Mutating a nanobody against an AgmX/PglI C-terminal domain-containing protein

The target was the AgmX/PglI C-terminal domain-containing protein of Sandaracinus amylolyticus.

Target sequence: MLALALALVSLARADVPPPRPWYALVVREVRVVEAHAPTEDRDRAVLDVHRAMAGFVERVERCARDHGAGAEQGIVRARVRFDRSELPTRTSVVESTLGSAHRACVAEVLPSLAMRPAPRGDVTLDVVIASERRFAW

Starting nanobody, numbered sequentially like the target: QVQLVESGGGLVQPGGSLRLSCAASGSISRIVIMGWYRQAPGEQRESVASMTIGGYALYADSVKGRFTISRDNAKNTVALQMNSLKPEDTAVYYCHAYDLDGDIAERYWGQGTQVTVSS

Folding the sequences together gives this model.
Amino acid sequence: MLALALALVSLARADVPPPRPWYALVVREVRVVEAHAPTEDRDRAVLDVHRAMAGFVERVERCARDHGAGAEQGIVRARVRFDRSELPTRTSVVESTLGSAHRACVAEVLPSLAMRPAPRGDVTLDVVIASERRFAW
Amino acid sequence: QVQLVESGGGLVQPGGSLRLSCAASGSISRIVIMGWYRQAPGEQRESVASMTIGGYALYADSVKGRFTISRDNAKNTVALQMNSLKPEDTAVYYCHAYDLDGDIAERYWGQGTQVTVSS
């Protein structure tokens, strides 16, 4: 019923503009760039940060909307250091092809990432977040 | 270069309330997250609550519904209202904050304030 109704509406509205695209943030990569910790802690850091990414992305998207981010494609490369700590001891944005609102919002939210339990040494990760075009249907 | 000073700890009976406060001072750029950790004797520090500069709050499951975090961004202060206190809440409570300077955020800790819940 719904599929048929949508098809009929589409055929009857030949001059209706197409749905507007939107852009969604996705995690492209989580990678260890430096570590002085056991191999298990390195591997777990990647998994923990990946598990945290959905919540992180949602917070960045909300922040970016509140600061007027435009429709754009690109990436932000972030760096997160855990030094014997569940919370980052330092975070940074290393590079961005996205505008200032997305870059600033990534920087603002990065410290909320967590690794549990804390590593037995230091682990530094790169996280690449991309803004990718989507369509609302 | 950022200093955090906690206040409001003390001794309280089970079921009682306390309000902790923390103020950041020093060479501040932009405090993007403020929050609270706690450490009981013989335990590791655990997260209690944190709040982003945008007002987004996160709570540990063990304190949801009993504790409320709030911030004054203009004054760089954070408070923790602790209600329905239990003996298990006994700990040193540490304020923490992240100061974002450009693209880099660094974490700072306070010295801690003792909370004791005992009859």

All structures and outcomes here were computed rather than measured, and real binding may differ.

In the first trial, D103E appeared to impair predicted binding. Like Asp103, the new CDR3 glutamate made a backbone hydrogen bond with target Val93, rested against it, and formed a salt bridge with target Arg103. These unchanged contacts did not explain the loss, and the starting design remained the incumbent.

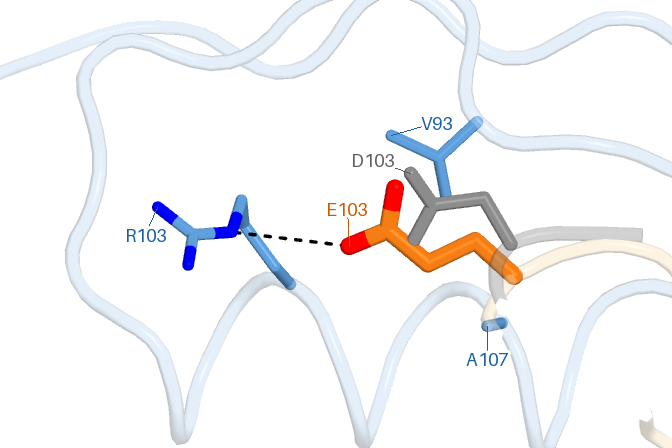
D103E near target Val93, Arg103 and Ala107, with the old side chain gray, the new one orange and target residues blue. In every panel, a dashed line is a polar contact in that particular model; the discussion ignores those that don't recur across predictions.

With L100W, predicted binding came out far weaker than for the incumbent. Leu100 of CDR3 had rested against Ala107 in a target helix, whereas the tryptophan variant could not be placed reliably on the target. The bulky indole may have been too large for this spot. Leucine stayed.

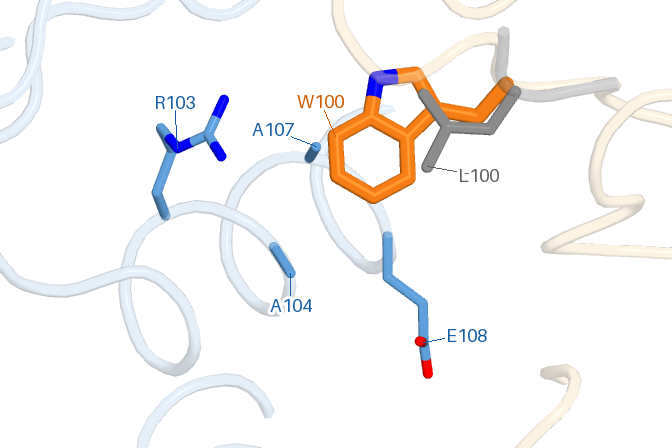
L100W, laid onto the earlier design's pose, near target Arg103, Ala104, Ala107 and Glu108.

With V32N in place, the modelled binder greatly underperformed the incumbent. Val32 of CDR1 had lain against Glu108 of the same target helix, and with asparagine the binding arrangement became uncertain. Even beside a charged residue, a compact nonpolar group seemed to fit better than an amide. Valine was kept.

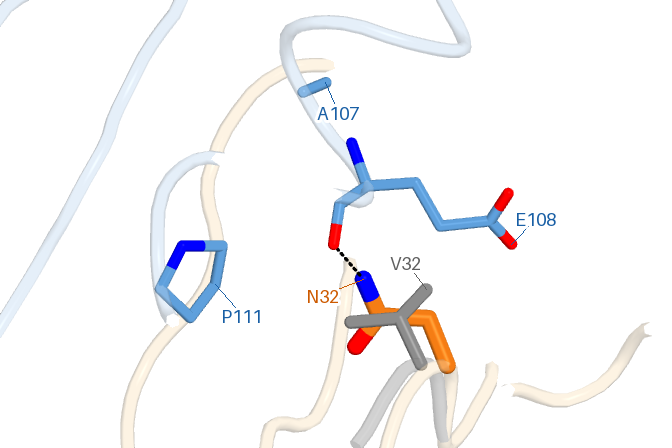
V32N near target Ala107, Glu108 and Pro111.

According to the prediction, R30N made the binder worse at holding the target. Arg30 of CDR1 had formed a salt bridge with target Glu108, while the shorter, neutral asparagine found no lasting partner. Added packing between binder Glu106 and target Arg90 apparently did not compensate, and the mutation was dropped.

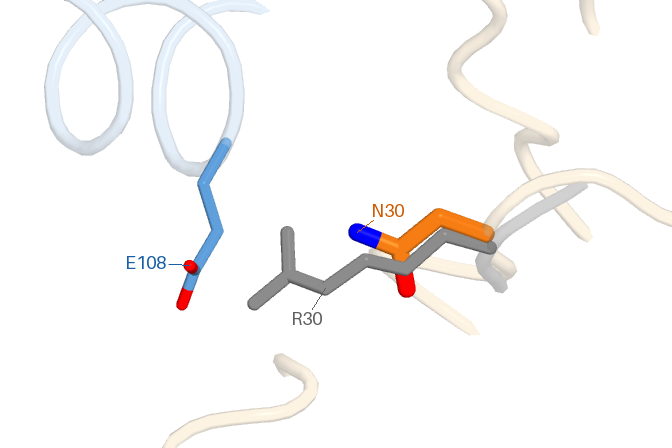
R30N near target Glu108.

Versus the incumbent, A105N was predicted to bind far worse. Asn105 of CDR3 kept alanine's backbone hydrogen bond to Thr91 in a target strand. It added hydrogen bonds to Thr91 and the backbone of target Ala107, and touched target Pro111; binder Arg107 also gained a bond to the backbone of target Pro88. These gains did not explain the result. Fitting a larger, polar group between strand and helix may have cost more than its bonds repaid, and alanine stayed.

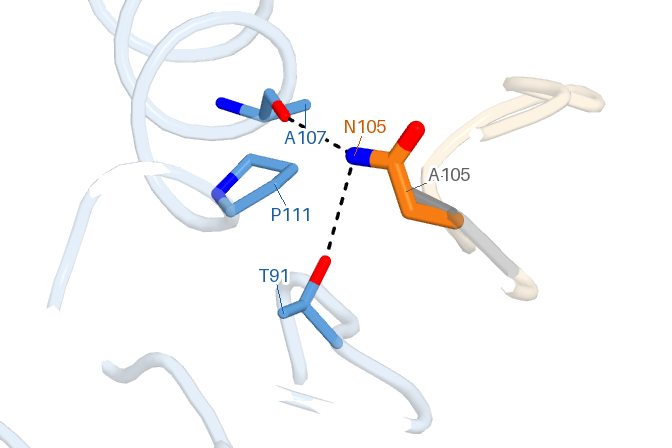
A105N near target Thr91, Ala107 and Pro111.

The next trial evaluated R107K, which hurt predicted binding. Arg107 of CDR3 had hydrogen-bonded to target Ser85 and the Leu87 backbone, and met target Thr89 through both packing and a backbone hydrogen bond. Lysine kept only the Ser85 bond, so positive charge alone seemed insufficient. The starting design still led.

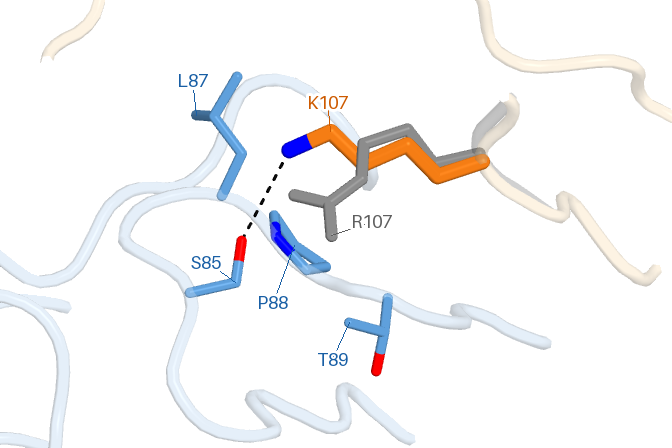
R107K near target Ser85, Leu87, Pro88 and Thr89.

L58R+I104V appeared to improve predicted binding. Neither leucine nor arginine at CDR2 position 58 held a consistent target contact, and in CDR3 the smaller Val104 leaned against target Arg90 as isoleucine had. Nearby, binder Leu100 gained packing with target Glu108, and binder Glu106 with Arg90. The loop may have settled more closely, though neither mutation could be credited alone. Both were carried forward in the new incumbent.

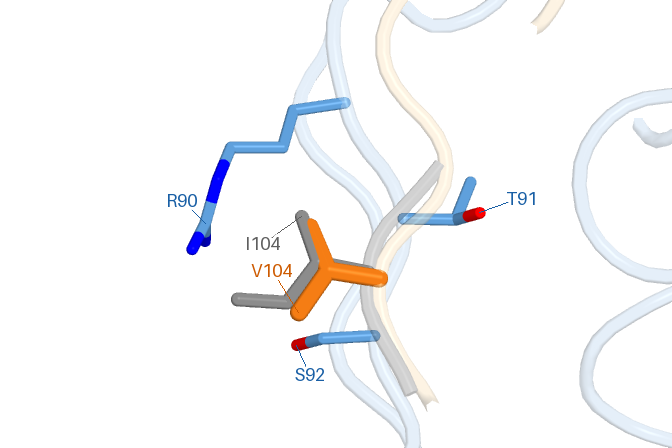
I104V near target Arg90, Thr91 and Ser92.

With R107K on this background, predicted binding came out weaker than for the incumbent. This time lysine preserved the contacts with target Ser85 and Thr89, but again missed the Leu87 backbone. Its single amino group probably could not bridge this target loop as arginine's broad guanidinium did. Arginine was retained.

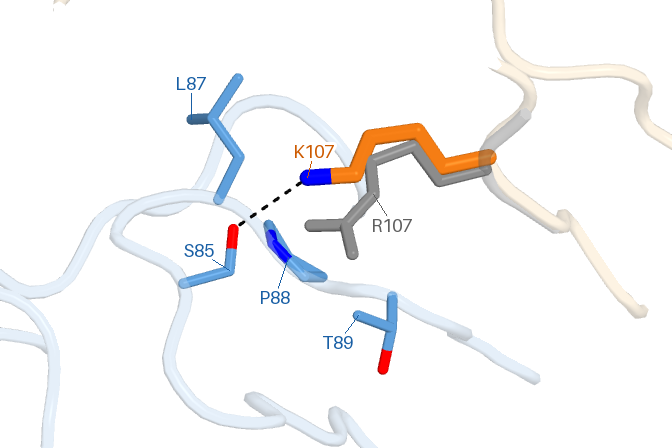
R107K near target Ser85, Leu87, Pro88 and Thr89.

With V104I+R107M in place, the modelled binder roughly matched the incumbent. The restored Ile104 still touched target Arg90, although the extra packing by binder Leu100 and Glu106 disappeared. Met107 gave up the hydrogen bonds to target Ser85 and Leu87 but kept the Thr89 backbone bond and nestled against Leu87 and Thr89. Binder Trp109 also reached Leu87. Nonpolar contact may have replaced the polar bonds in a way lysine could not, but the two mutations' effects were not separated. The incumbent stood.

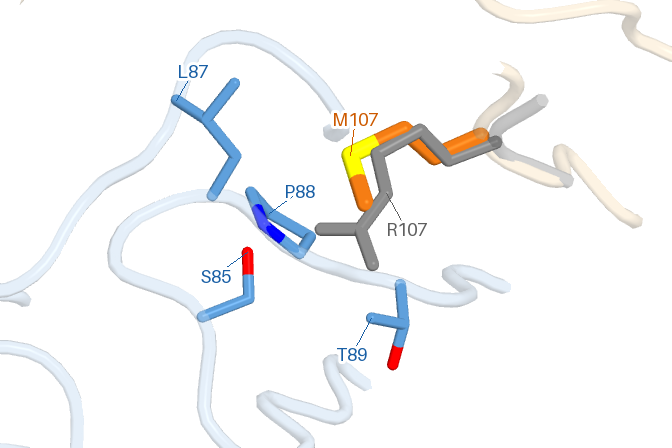
R107M near target Ser85, Leu87, Pro88 and Thr89.

According to the prediction, E106I made the binder much worse at holding the target. Glu106 of CDR3 had lain along target Arg90 and formed a salt bridge with it. Isoleucine, branched and uncharged, only grazed Arg90 and target Thr89. Losing both the charge pair and the packing was the likely cause, and glutamate stayed.

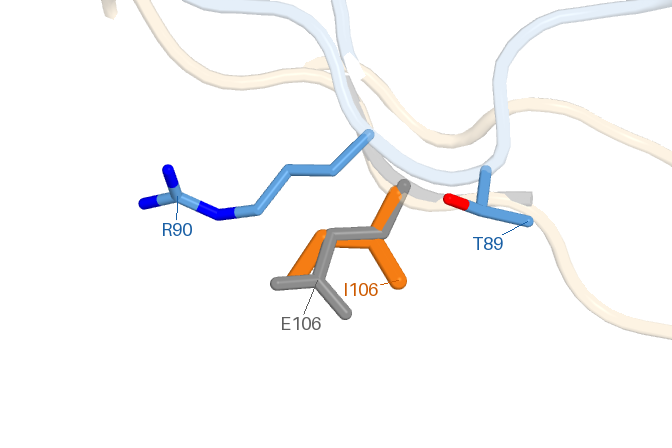
E106I near target Thr89 and Arg90.

Versus the incumbent, Y98Q was predicted to bind about equally well. Tyr98 of CDR3 had touched target Pro88 and Pro111 and hydrogen-bonded to the Pro88 backbone; glutamine kept only the Pro111 contact. Binder Val32 now reached Pro111 too. Binder Tyr37 traded packing with target Leu87 for a hydrogen bond to target Ser85, while binder Arg107 traded its bonds to both for packing with Leu87. This rearrangement may have offset the missing ring, but the mutation was not adopted.

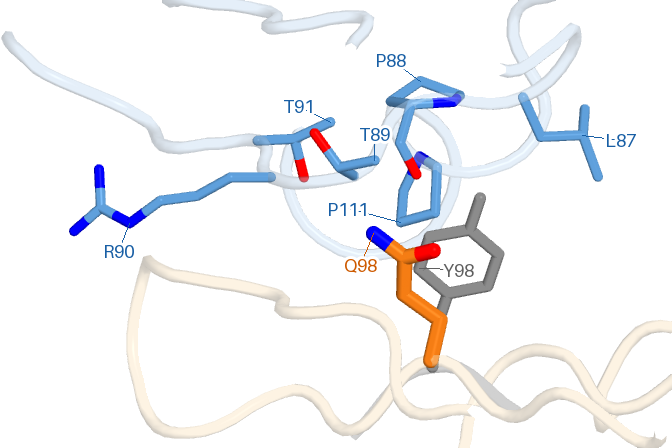
Y98Q near target Leu87, Pro88, Thr89, Arg90, Thr91 and Pro111.

Another trial evaluated V104S, which hurt predicted binding. Serine replaced valine's packing against target Arg90 with a hydrogen bond to it. Valine and isoleucine both offer a nonpolar surface and a branched shape suited to an extended backbone, which may have mattered more than the bond. Valine remained.

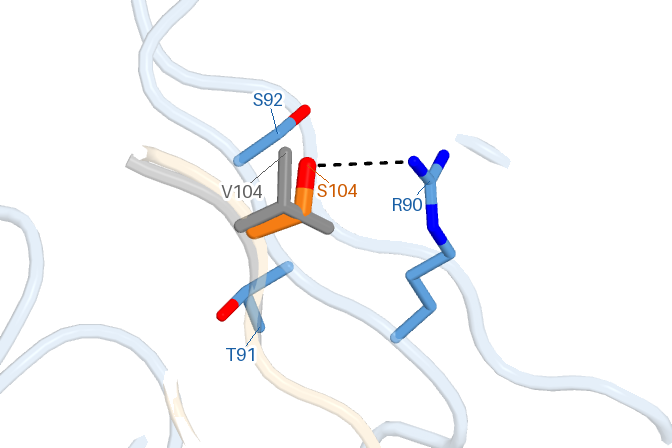
V104S near target Arg90, Thr91 and Ser92.

I33Q appeared to improve predicted binding. Ile33 of CDR1 had rested against Pro111 and Ser112 in the target helix. Glutamine preserved that packing and added hydrogen bonds to the backbone of both, plausibly because its amide could reach carbonyls left free at the helix end. Binder Tyr37 gained a bond to target Ser85, while binder Leu100 lost contact with target Glu108. This variant became the incumbent.

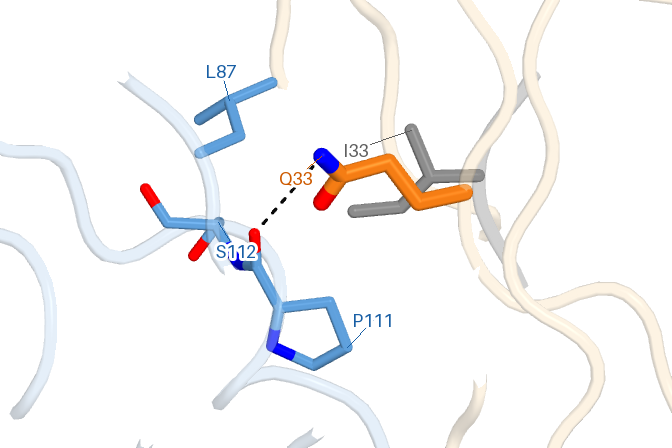
I33Q near target Leu87, Pro111 and Ser112.

With Y56H+Y98I, predicted binding came out far weaker than for the incumbent. In CDR2, histidine lost the contact Tyr56 had made with target Arg59. Ile98 still touched target Pro111 but no longer engaged Pro88. The binder shifted, and its Gln33 lost both hydrogen bonds and its Pro111 packing, despite new contacts by binder Asp103 and Arg107. Neither mutation could be blamed alone, and both were discarded.

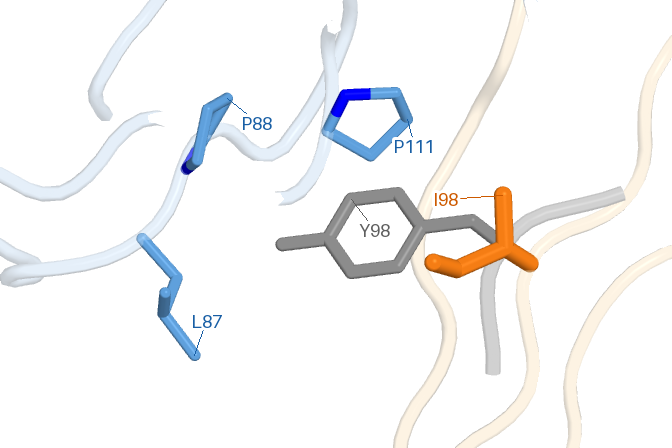
Y98I near target Leu87, Pro88 and Pro111.

With Y56R+D103S in place, the modelled binder underperformed the incumbent. Arg56 still touched target Arg59 but brought positive charge close to it and to target Arg62. Ser103 kept the contacts with target Val93 but lost the salt bridge to target Arg103, and binder Gln33 again lost its hydrogen bonds and Pro111 packing. Repulsion, the broken charge pair or both could have been responsible, and the incumbent was kept.

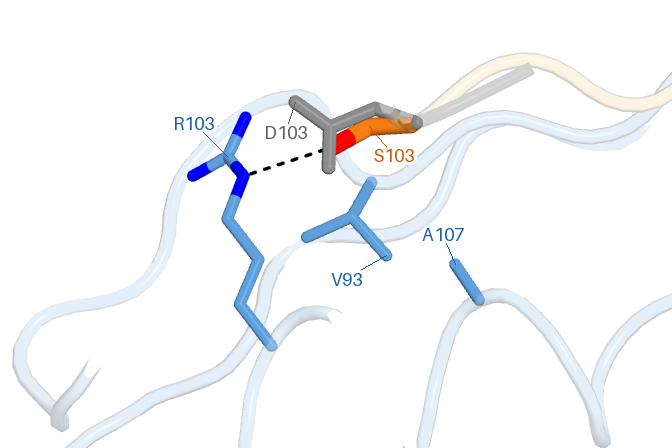
D103S near target Val93, Arg103 and Ala107.

The best design overall therefore carried I33Q+L58R+I104V. It had a confidently modelled interface and was predicted to bind far better than the starting nanobody.

Final sequence: QVQLVESGGGLVQPGGSLRLSCAASGSISRIVQMGWYRQAPGEQRESVASMTIGGYARYADSVKGRFTISRDNAKNTVALQMNSLKPEDTAVYYCHAYDLDGDVAERYWGQGTQVTVSS

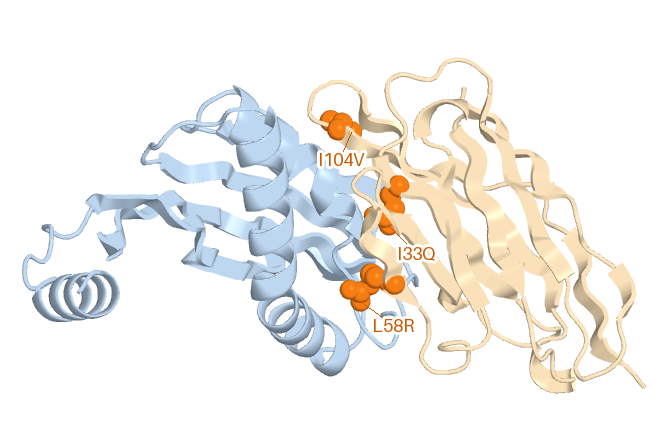
The whole final complex, with the target pale blue, the binder pale orange and side chains that differ from the start as orange spheres.

The predictions favored a CDR3 whose positions 103, 105 and 107 paired through their backbone with target Val93, Thr91 and Thr89. Along that stretch, the binder did best with aspartate at 103 facing target Arg103, valine at 104 and glutamate at 106 against target Arg90, and a small alanine at 105. Arginine suited 107, and methionine was tolerated in combination. Against the target helix, the predictions favored binder Arg30 for its charge, Val32 and Leu100 for modest nonpolar packing, and Gln33 for backbone hydrogen bonds. Position 98 accepted tyrosine or glutamine, while Tyr56 was replaced only in pairs that fared worse. Binder Arg58 had no demonstrated benefit of its own and ended near the like charge of target Arg116.

The changes to avoid, by these predictions, were tryptophan at binder position 100, asparagine at 32 or 105, glutamate at 103, serine at 104, lysine at 107, loss of the salt bridges at 30 and 106, and possibly positive charge at 56. Extra hydrogen bonds seemed to help where the side chain fitted and preserved the existing packing.